# Shaping an antibody against ribosomal protein bS6

How can an antibody grip a surface where hydrophobic side chains lie among charged ones, spread over strands, a helix and loops? This site on bS6, a protein of the bacterial small ribosomal subunit, poses that problem: burying its greasy patches also strips water from polar groups, which then need new partners.

Target sequence: MLPIMMRQYELMVVFRPDFDTKQRDEALRKLIGSVKVIEVTDLGKKRLAYPIAKHEEGIYVLAKLEGEALKVGDIEKQARLVPDVIRYLLTATK

Starting antibody variable domains: VH: QVQLVQSGAEVKKPGSSVKVSCRASGGDSDSHFLSWVRQAPGQGLEWMGGIDLSSGKAHYAQKFQGRVTITADASTSTAYMELSSLRSEDTAVYYCARSLAIYFSPDIPYAGYLDYWGQGTLVTVSS VL: AIRMTQSPSSVSASVGDRVTITCRASQSIIFLLAWYQQKPGKAPKLLIYSASKLQSGVPSRFSGSGSGTDFTLTISSLQPEDFATYYCQQYDSPDGTFGPGTKVDIK

A model of the two together, with the target as the first chain:
């Protein structure tokens, strides 16, 4: 029997620049499913290195998450269904 | 314990191609991105491109677009980098390096920070 | 594309000195920055990720700070084994941009 390890993740999500906080929270939940949200930090509107879907800016939000396993492939599949998320970066933490 | 082991040094003539391999072992089953980074003698590090090992999606630096092809063989846990139309300026040590995959947009994977590196493969291009 | 600069290009210092290396991005990268150490003839080694997080197994004399465009790597008390070239790398964009490097020589 393998021990169940709870891991913490940091997920940077970039939203359309015209999204308010409620819209962003709803989109984030769709992206991550039932994973526990520890903290959400609004890092503000930032210029993108290249335009994405014709947007030159996006709203950067850092979410601290906790769960047993969260894979980039699962988030990538959900991101295709949530067009309001224009970018994401997932990092596992200790 | 992750290990990245690369194929041996190569000597090539201008105009030819080189294919360098990178075998991963000791890793977990998580989705990772394998990058190729080169370093000419006495010069800095230059990211060439990489591949998301789970999706097979590759992304290339603009400088190398059209000359580099990066592929992976999941059955052998091996990635390959092929650089064509070699010039003397392509003389360098070529490293493979691993990260978690990051998506700049849903269709564009790339490297985060590179936590494990191969030993490097010297490619010398001379006439 | 995001351009990265480093300063100084080289530094000579004595064992026990505090050494500070800076890295600047041409636009905000928030905290999406890593630092690497490379010794002659060896592959680079990750020291710091997310601007300030210490990689496992890296001595605590190494620290990173900064956000936005300006970042620093600090070695609080230089050791003989710290003779190396240090590179920053931004990962806010897919171009995988490294800084030009800073060579640290031990007097």
């Amino acid at each position: 029997m393998l021990p169940i390890m709870m891991r913490q993740y940091e997920l940077m999500v970039v939203f359309r620049p015209d999204f308010d906080t409620k819209q962003r929270d709803e989109a984030l939940r769709k992206l991550i499913g039932s994973v526990k949200v520890i903290e959400v930090t609004d890092l503000g509107k930032k210029r993108l290195a290249y335009p994405i879907a014709k947007h030159e800016e996006g709203i950067y939000v850092l979410a601290k998450l906790e769960g047993e396993a969260l894979k980039v492939g699962d988030i990538e599949k959900q991101a295709r269904l949530v067009p309001d998320v224009i970018r994401y970066l997932l990092t596992a933490t200790k | 314990q992750v290990q990245l082991v690369q194929s041996g040094a190569e000597v090539k003539k201008p105009g030819s191609s080189v294919k360098v391999s990178c075998r991963a072992s000791g890793g977990d089953s998580d989705s990772h991105f394998l990058s190729w980074v080169r370093q000419a003698p006495g010069q800095g590090l230059e990211w060439m491109g990489g591949i998301d090992l789970s999706s097979g999606k590759a992304h290339y630096a603009q400088k190398f677009q059209g000359r580099v092809t990066i592929t992976a063989d999941a059955s052998t846990s091996t990635a390959y980098m092929e650089l064509s139309s070699l010039r003397s300026e392509d003389t360098a040590v070529y490293y493979c390096a691993r990260s978690l995959a990051i998506y700049f947009s849903p269709d564009i994977p790339y490297a985060g920070y590179l936590d494990y590196w191969g030993q490097g493969t010297l490619v010398t291009v001379s006439s | 594309a995001i351009r990265m600069t480093q300063s100084p290009s080289s530094v000579s210092a004595s064992v026990g000195d505090r050494v500070t290396i800076t890295c600047r991005a041409s636009q905000s990268i928030i905290f999406l920055l890593a630092w690497y150490q490379q010794k002659p003839g060896k592959a680079p080694k990750l020291l710091i990720y997310s601007a300030s997080k210490l990689q496992s197994g890296v001595p605590s004399r190494f620290s990173g700070s900064g956000s936005g465009t300006d970042f620093t790597l600090t070695i609080s008390s230089l050791q003989p084994e710290d003779f190396a070239t240090y590179y920053c790398q931004q990962y806010d964009s897919p171009d995988g941009t490294f800084g030009p490097g800073t060579k640290v020589d031990i007097k």

All structures and binding effects here come from computational prediction, not from experiment. Numbering runs sequentially along each chain. Each design is made from, and compared with, the best so far, called the baseline.

## Heavy-chain isoleucine 102 to tyrosine and proline 106 to arginine

The modelled interface improves greatly, and this design becomes the baseline. Both positions lie in CDR-H3, the third heavy-chain binding loop. Ile102 rests on target Leu89, whereas Tyr102 meets target Val72 and Leu90 and pairs backbones with the latter. Pro106 only grazes the target, whereas Arg106 hydrogen-bonds to the backbone of target Ala79, Val82, Pro83, Val85 and Ile86.

The pose shifts, and heavy-chain Phe104 pairs backbones with target Tyr88. The new bonds plausibly explain the gain, though neither mutation is tested alone.

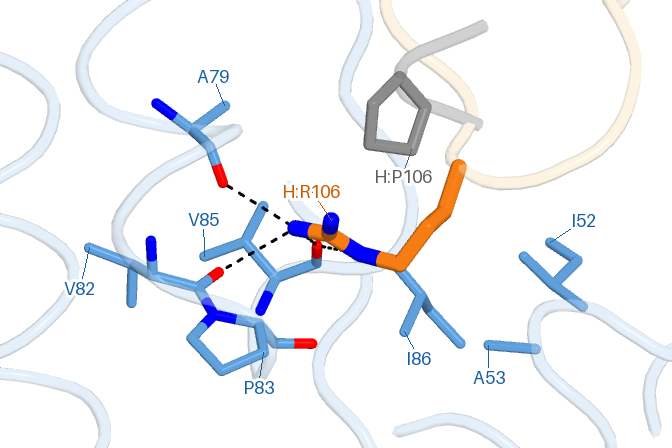
Heavy-chain proline 106 to arginine near target Ala79, Pro83 and Ile86, with the old side chain gray, the new orange and the target blue. Here and below, any dashes link polar atoms that lie close in one sampled model; the text follows the consensus of the predictions, so the two can differ.

## Heavy-chain aspartate 52 to leucine; light-chain isoleucine 30 to leucine

This pair is predicted to destabilize the complex severely. Heavy-chain position 52 has no stable target contact either way. Light-chain Leu30 keeps target Lys46 and Tyr60 but loses Leu43. Heavy-chain Tyr102 also loses its hold on target Val72 and Leu90, suggesting an indirect disturbance of CDR-H3.

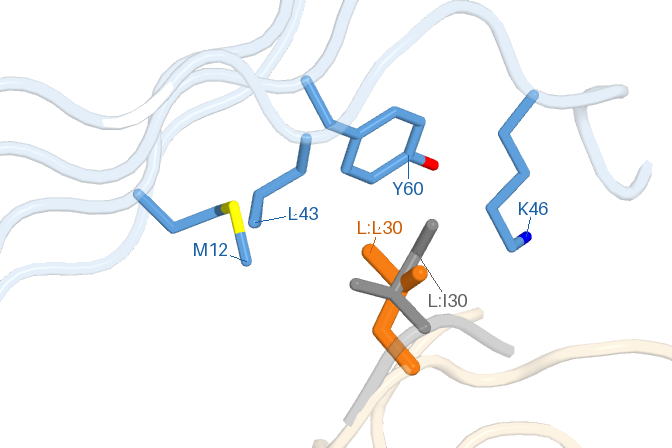
Light-chain isoleucine 30 to leucine beside target Leu43, Lys46 and Tyr60.

## Heavy-chain tyrosine 102 to phenylalanine and arginine 106 to tyrosine

The prediction is strongly deleterious. No reliable pose emerges, so contacts cannot be compared. Loss of the arginine's hydrogen bonds is one possible cause.

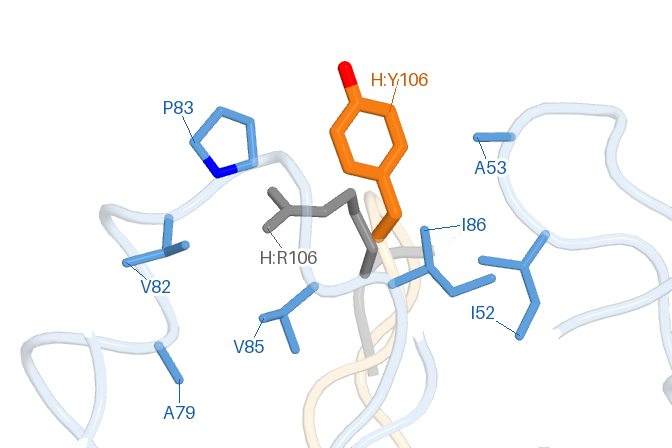
Heavy-chain arginine 106 to tyrosine near target Ala79, Pro83 and Ile86.

## Heavy-chain tyrosine 103 to aspartate and serine 105 to alanine

Together these mutations are predicted to stabilize the complex, and both join the baseline. Asp103 keeps the tyrosine's contact with target Leu89 and adds a salt bridge to target Arg87. Ala105 settles against target Ile52 and Arg87, which serine only brushes. Charge pairing, nonpolar packing or both could be responsible.

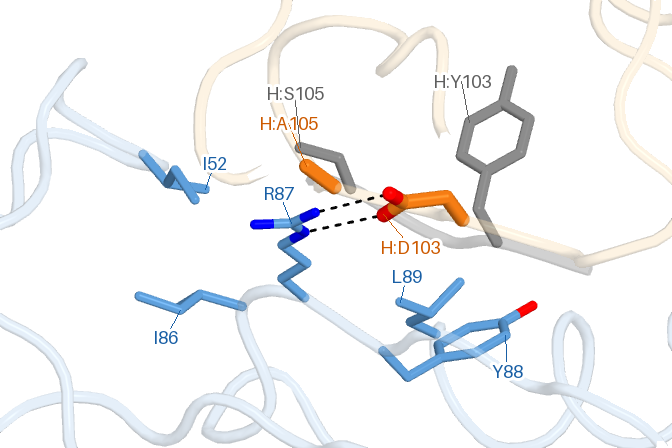
Heavy-chain tyrosine 103 to aspartate and serine 105 to alanine, with target Ile52, Arg87 and Leu89.

## Heavy-chain arginine 106 to proline and isoleucine 108 to glycine

The modelled interface deteriorates. Proline, which has no hydrogen-bond donor, still touches target Ile86 but loses the arginine's bonds to the target backbone. Glycine gives up the isoleucine's contact with target Tyr50. Either loss may matter.

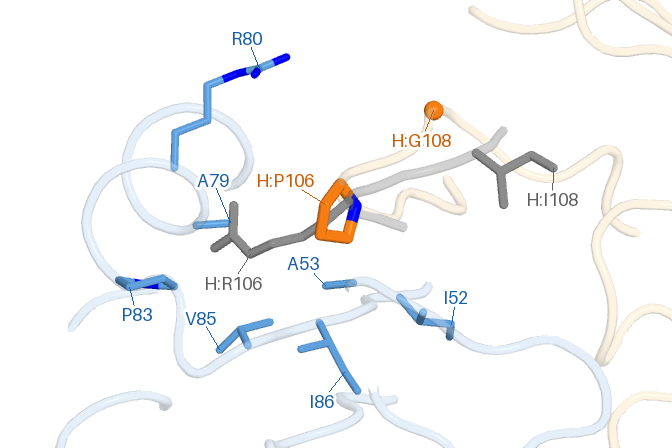
Heavy-chain arginine 106 to proline and isoleucine 108 to glycine, with target Ile52, Pro83 and Ile86.

## Heavy-chain histidine 32 to isoleucine and arginine 106 to tyrosine

This design is predicted to be deleterious. Neither residue at heavy-chain position 32 steadily engages the target. Tyr106 lies against target Ala53 and Ile86 and bonds to the Pro83 backbone, but its hydroxyl probably cannot replace arginine's spread of donors.

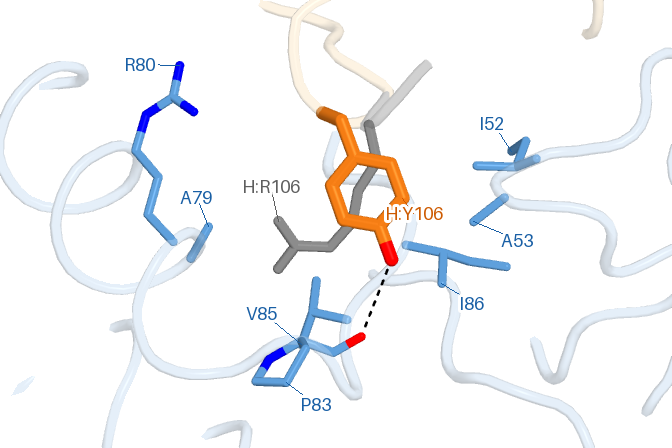
Heavy-chain arginine 106 to tyrosine beside target Ala53, Pro83 and Ile86.

## Heavy-chain histidine 32 to asparagine and arginine 106 to alanine

The mutations are predicted to destabilize the complex. Heavy-chain position 32 again makes no lasting contact. Ala106 retains backbone pairing with target Ile86 but loses the arginine's side-chain interactions, which suggests that the pairing alone is not enough.

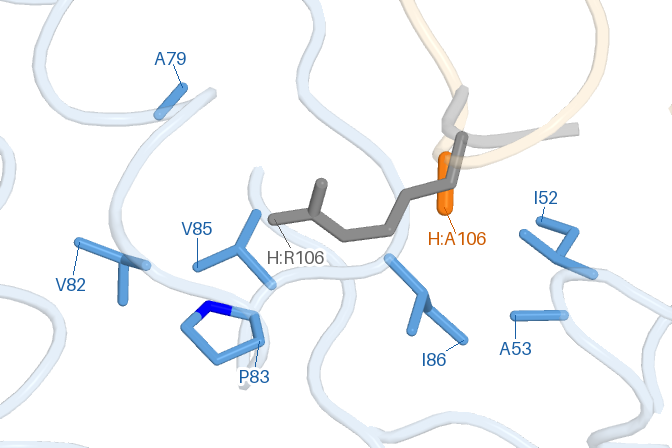
Heavy-chain arginine 106 to alanine near target Val82, Val85 and Ile86.

## Heavy-chain aspartate 103 to glutamate; light-chain isoleucine 30 to aspartate

Here the modelled interface deteriorates sharply. Heavy-chain Glu103 preserves the aspartate's contacts with target Arg87 and Leu89. Light-chain Asp30 gains a salt bridge to target Lys46 but stops packing against Tyr60. The new ion pair may not repay the cost of lost packing and a partly dehydrated carboxylate, although the longer glutamate could also contribute.

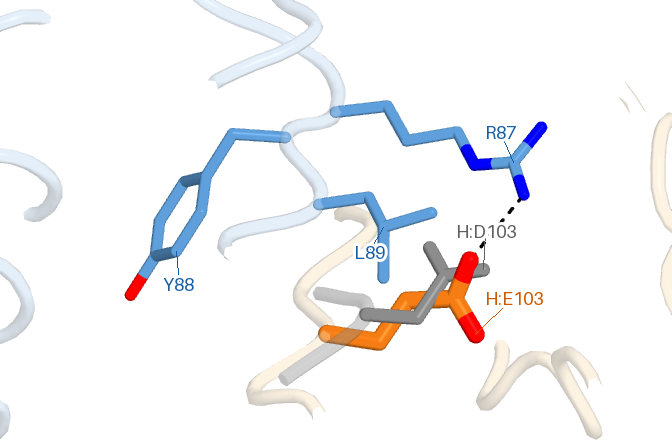
Heavy-chain aspartate 103 to glutamate beside target Arg87, Tyr88 and Leu89.

## Heavy-chain tyrosine 110 to alanine; light-chain aspartate 92 to asparagine

The pair is predicted to be highly deleterious, and its pose is too uncertain to interpret. In the baseline, heavy-chain Tyr110 leans on target Arg87, while light-chain Asp92 forms salt bridges with target Lys46 and Arg87. Removing both ring and charge probably leaves this basic patch poorly matched.

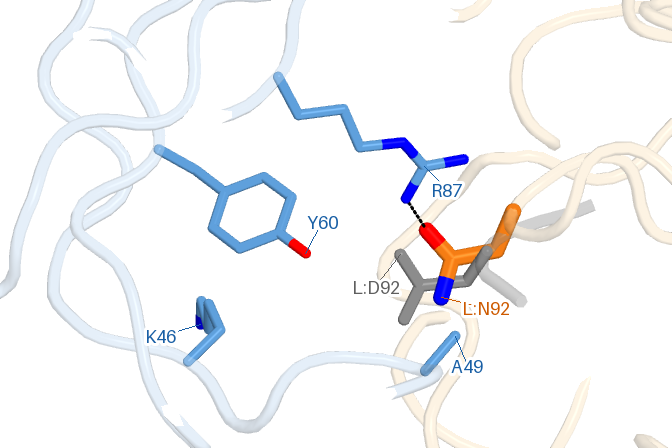
Light-chain aspartate 92 to asparagine near target Lys46, Tyr60 and Arg87.

## Heavy-chain tyrosine 113 to phenylalanine; light-chain leucine 32 to phenylalanine

A less stable complex is predicted. Heavy-chain position 113 skims target Thr91 with either ring. Light-chain Phe32 keeps the leucine's contact with target Met12 and adds Tyr60 and Leu89, so the contacts do not explain the decline.

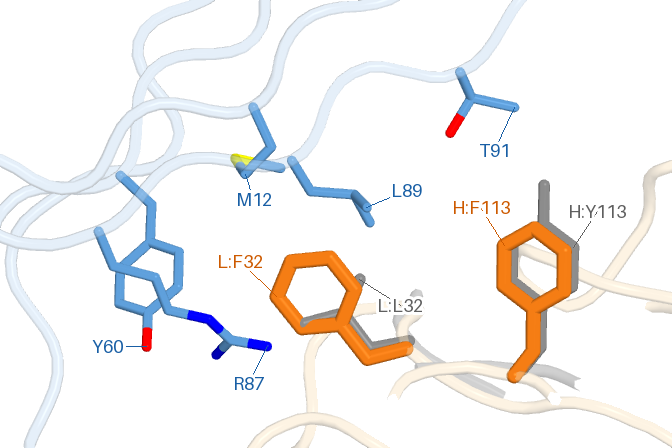
Light-chain leucine 32 and heavy-chain tyrosine 113, each to phenylalanine, with target Met12, Tyr60 and Thr91.

## Heavy-chain tyrosine 102 to phenylalanine, aspartate 103 to leucine and glycine 112 to threonine; light-chain tyrosine 91 to phenylalanine

This combination is predicted to be beneficial and becomes the baseline. Both phenylalanines keep the tyrosines' contacts, so the hydroxyls appear dispensable. Heavy-chain Leu103 surrenders the salt bridge to target Arg87 and, like the new Thr112, only brushes target Leu89.

Elsewhere, heavy-chain Phe104 gains contact with target Ala79, and heavy-chain Tyr110 bonds to the backbone of target Tyr50. The loop may sit better overall, but no single mutation can be credited.

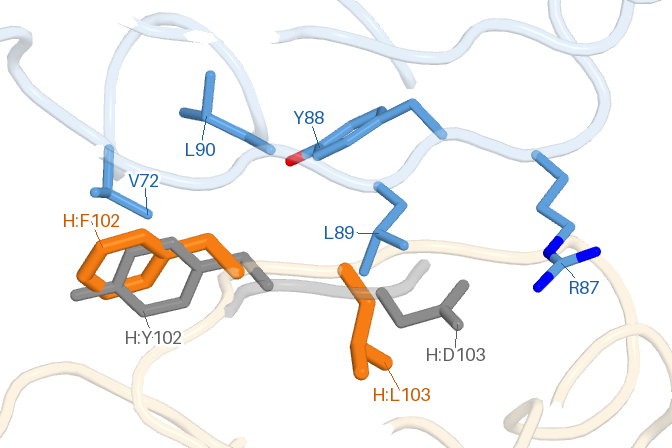
Heavy-chain tyrosine 102 to phenylalanine and aspartate 103 to leucine, with target Val72, Arg87 and Leu90.

## Heavy-chain phenylalanine 102 to valine, phenylalanine 104 to leucine and isoleucine 108 to methionine; light-chain isoleucine 30 to leucine

The modelled interface deteriorates. Backbone pairing survives, but heavy-chain Val102 trades packing on target Val72 and Leu90 for Glu76, and heavy-chain Leu104 loses target Ala79 and Ile86. The other mutated positions keep their partners. The smaller side chains probably cover this hydrophobic surface less well than rings do.

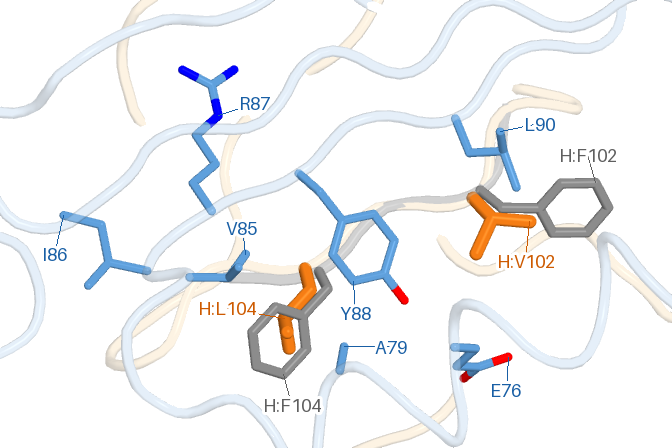
Heavy-chain phenylalanine 102 to valine and phenylalanine 104 to leucine, with target Glu76, Tyr88 and Leu90.

## Heavy-chain leucine 103 to aspartate; light-chain isoleucine 30 to leucine

The predicted effect is about neutral, so the baseline stands. Heavy-chain Asp103 restores the salt bridge to target Arg87, and light-chain Leu30 keeps the isoleucine's partners. Losses elsewhere, including heavy-chain Phe104's contact with target Ala79, may offset the bridge.

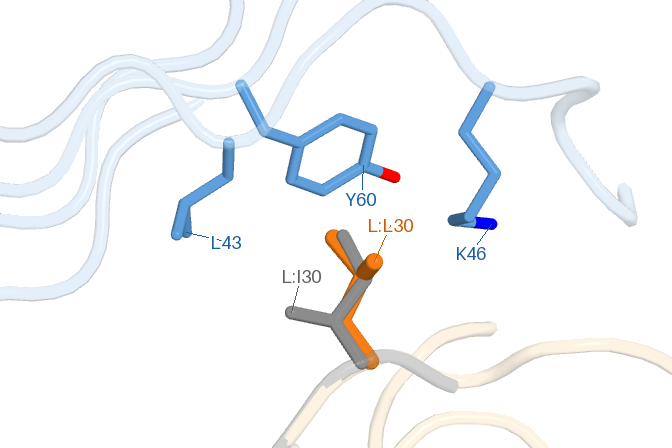
Light-chain isoleucine 30 to leucine near target Leu43, Lys46 and Tyr60.

## Heavy-chain aspartate 52 to phenylalanine and leucine 103 to glycine

These mutations are predicted to destabilize the complex. Neither position makes substantial contact before or after, yet heavy-chain Arg106 loses its bonds to target Ala79 and Val82. Glycine may loosen the loop, or replacing heavy-chain Asp52 may disturb the antibody's own structure.

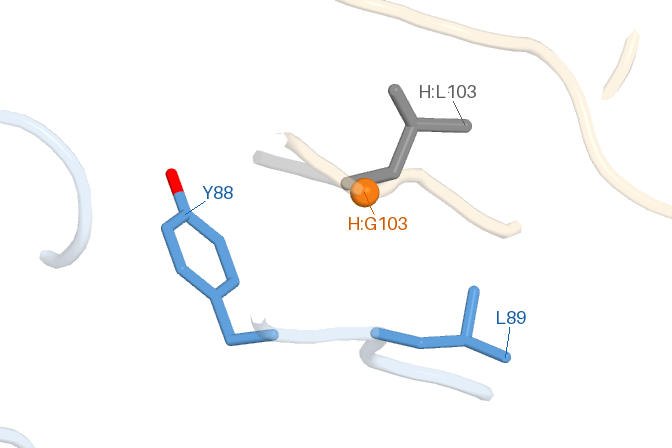
Heavy-chain leucine 103 to glycine beside target Tyr88 and Leu89.

## Heavy-chain phenylalanine 102 to tyrosine and leucine 103 to aspartate

The modelled interface is about as good as before, and the baseline is kept. Asp103 regains the salt bridge to target Arg87, while Tyr102 keeps its backbone bond but loses packing against target Val72 and Leu90. These effects may cancel.

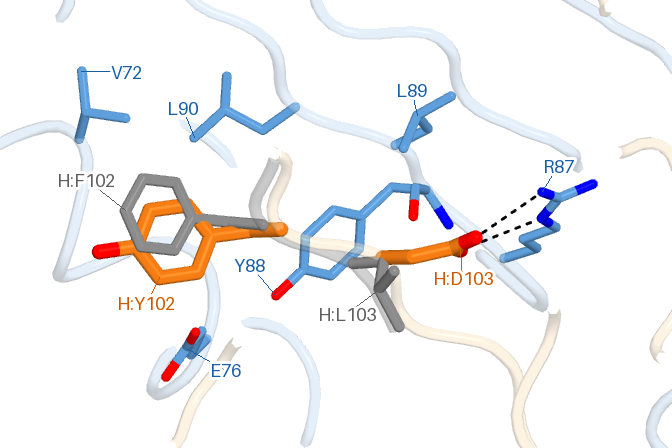
Heavy-chain phenylalanine 102 to tyrosine and leucine 103 to aspartate, with target Val72, Arg87 and Leu90.

## What this target wants from a binder

The best design carries heavy-chain Phe102, Leu103, Ala105, Arg106 and Thr112, plus light-chain Phe91. Its interface is confidently modelled and greatly improved over the start.

Final sequence: VH: QVQLVQSGAEVKKPGSSVKVSCRASGGDSDSHFLSWVRQAPGQGLEWMGGIDLSSGKAHYAQKFQGRVTITADASTSTAYMELSSLRSEDTAVYYCARSLAFLFARDIPYATYLDYWGQGTLVTVSS VL: AIRMTQSPSSVSASVGDRVTITCRASQSIIFLLAWYQQKPGKAPKLLIYSASKLQSGVPSRFSGSGSGTDFTLTISSLQPEDFATYYCQQFDSPDGTFGPGTKVDIK

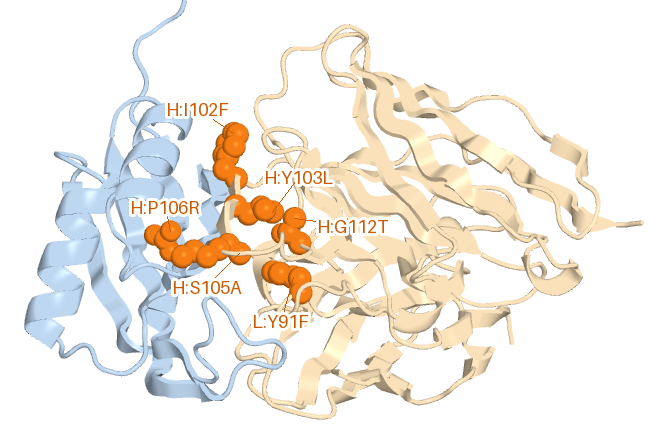
The final complex, with the target pale blue, the antibody pale orange and side chains that differ from the start as orange spheres.

Because mutations come in groups, preferences at single positions remain inferences. The predictions favor a CDR-H3 that pairs backbones with target Ile86, Tyr88 and Leu90. On the heavy chain, they favor aromatic rings at 102 and 104 for hydrophobic packing, and arginine at 106 to donate hydrogen bonds to the target backbone. Alanine suits 105, while 103 accepts leucine or aspartate.

Around target Lys46, Tyr60 and Arg87, the favored designs keep a hydrophobic light-chain residue 30, an acidic light-chain Asp92 and an aromatic heavy-chain Tyr110. The predictions argue against replacing heavy-chain Arg106 or Asp52, introducing glycine into CDR-H3, enlarging light-chain Leu32, or giving up hydrophobic packing merely to add a salt bridge.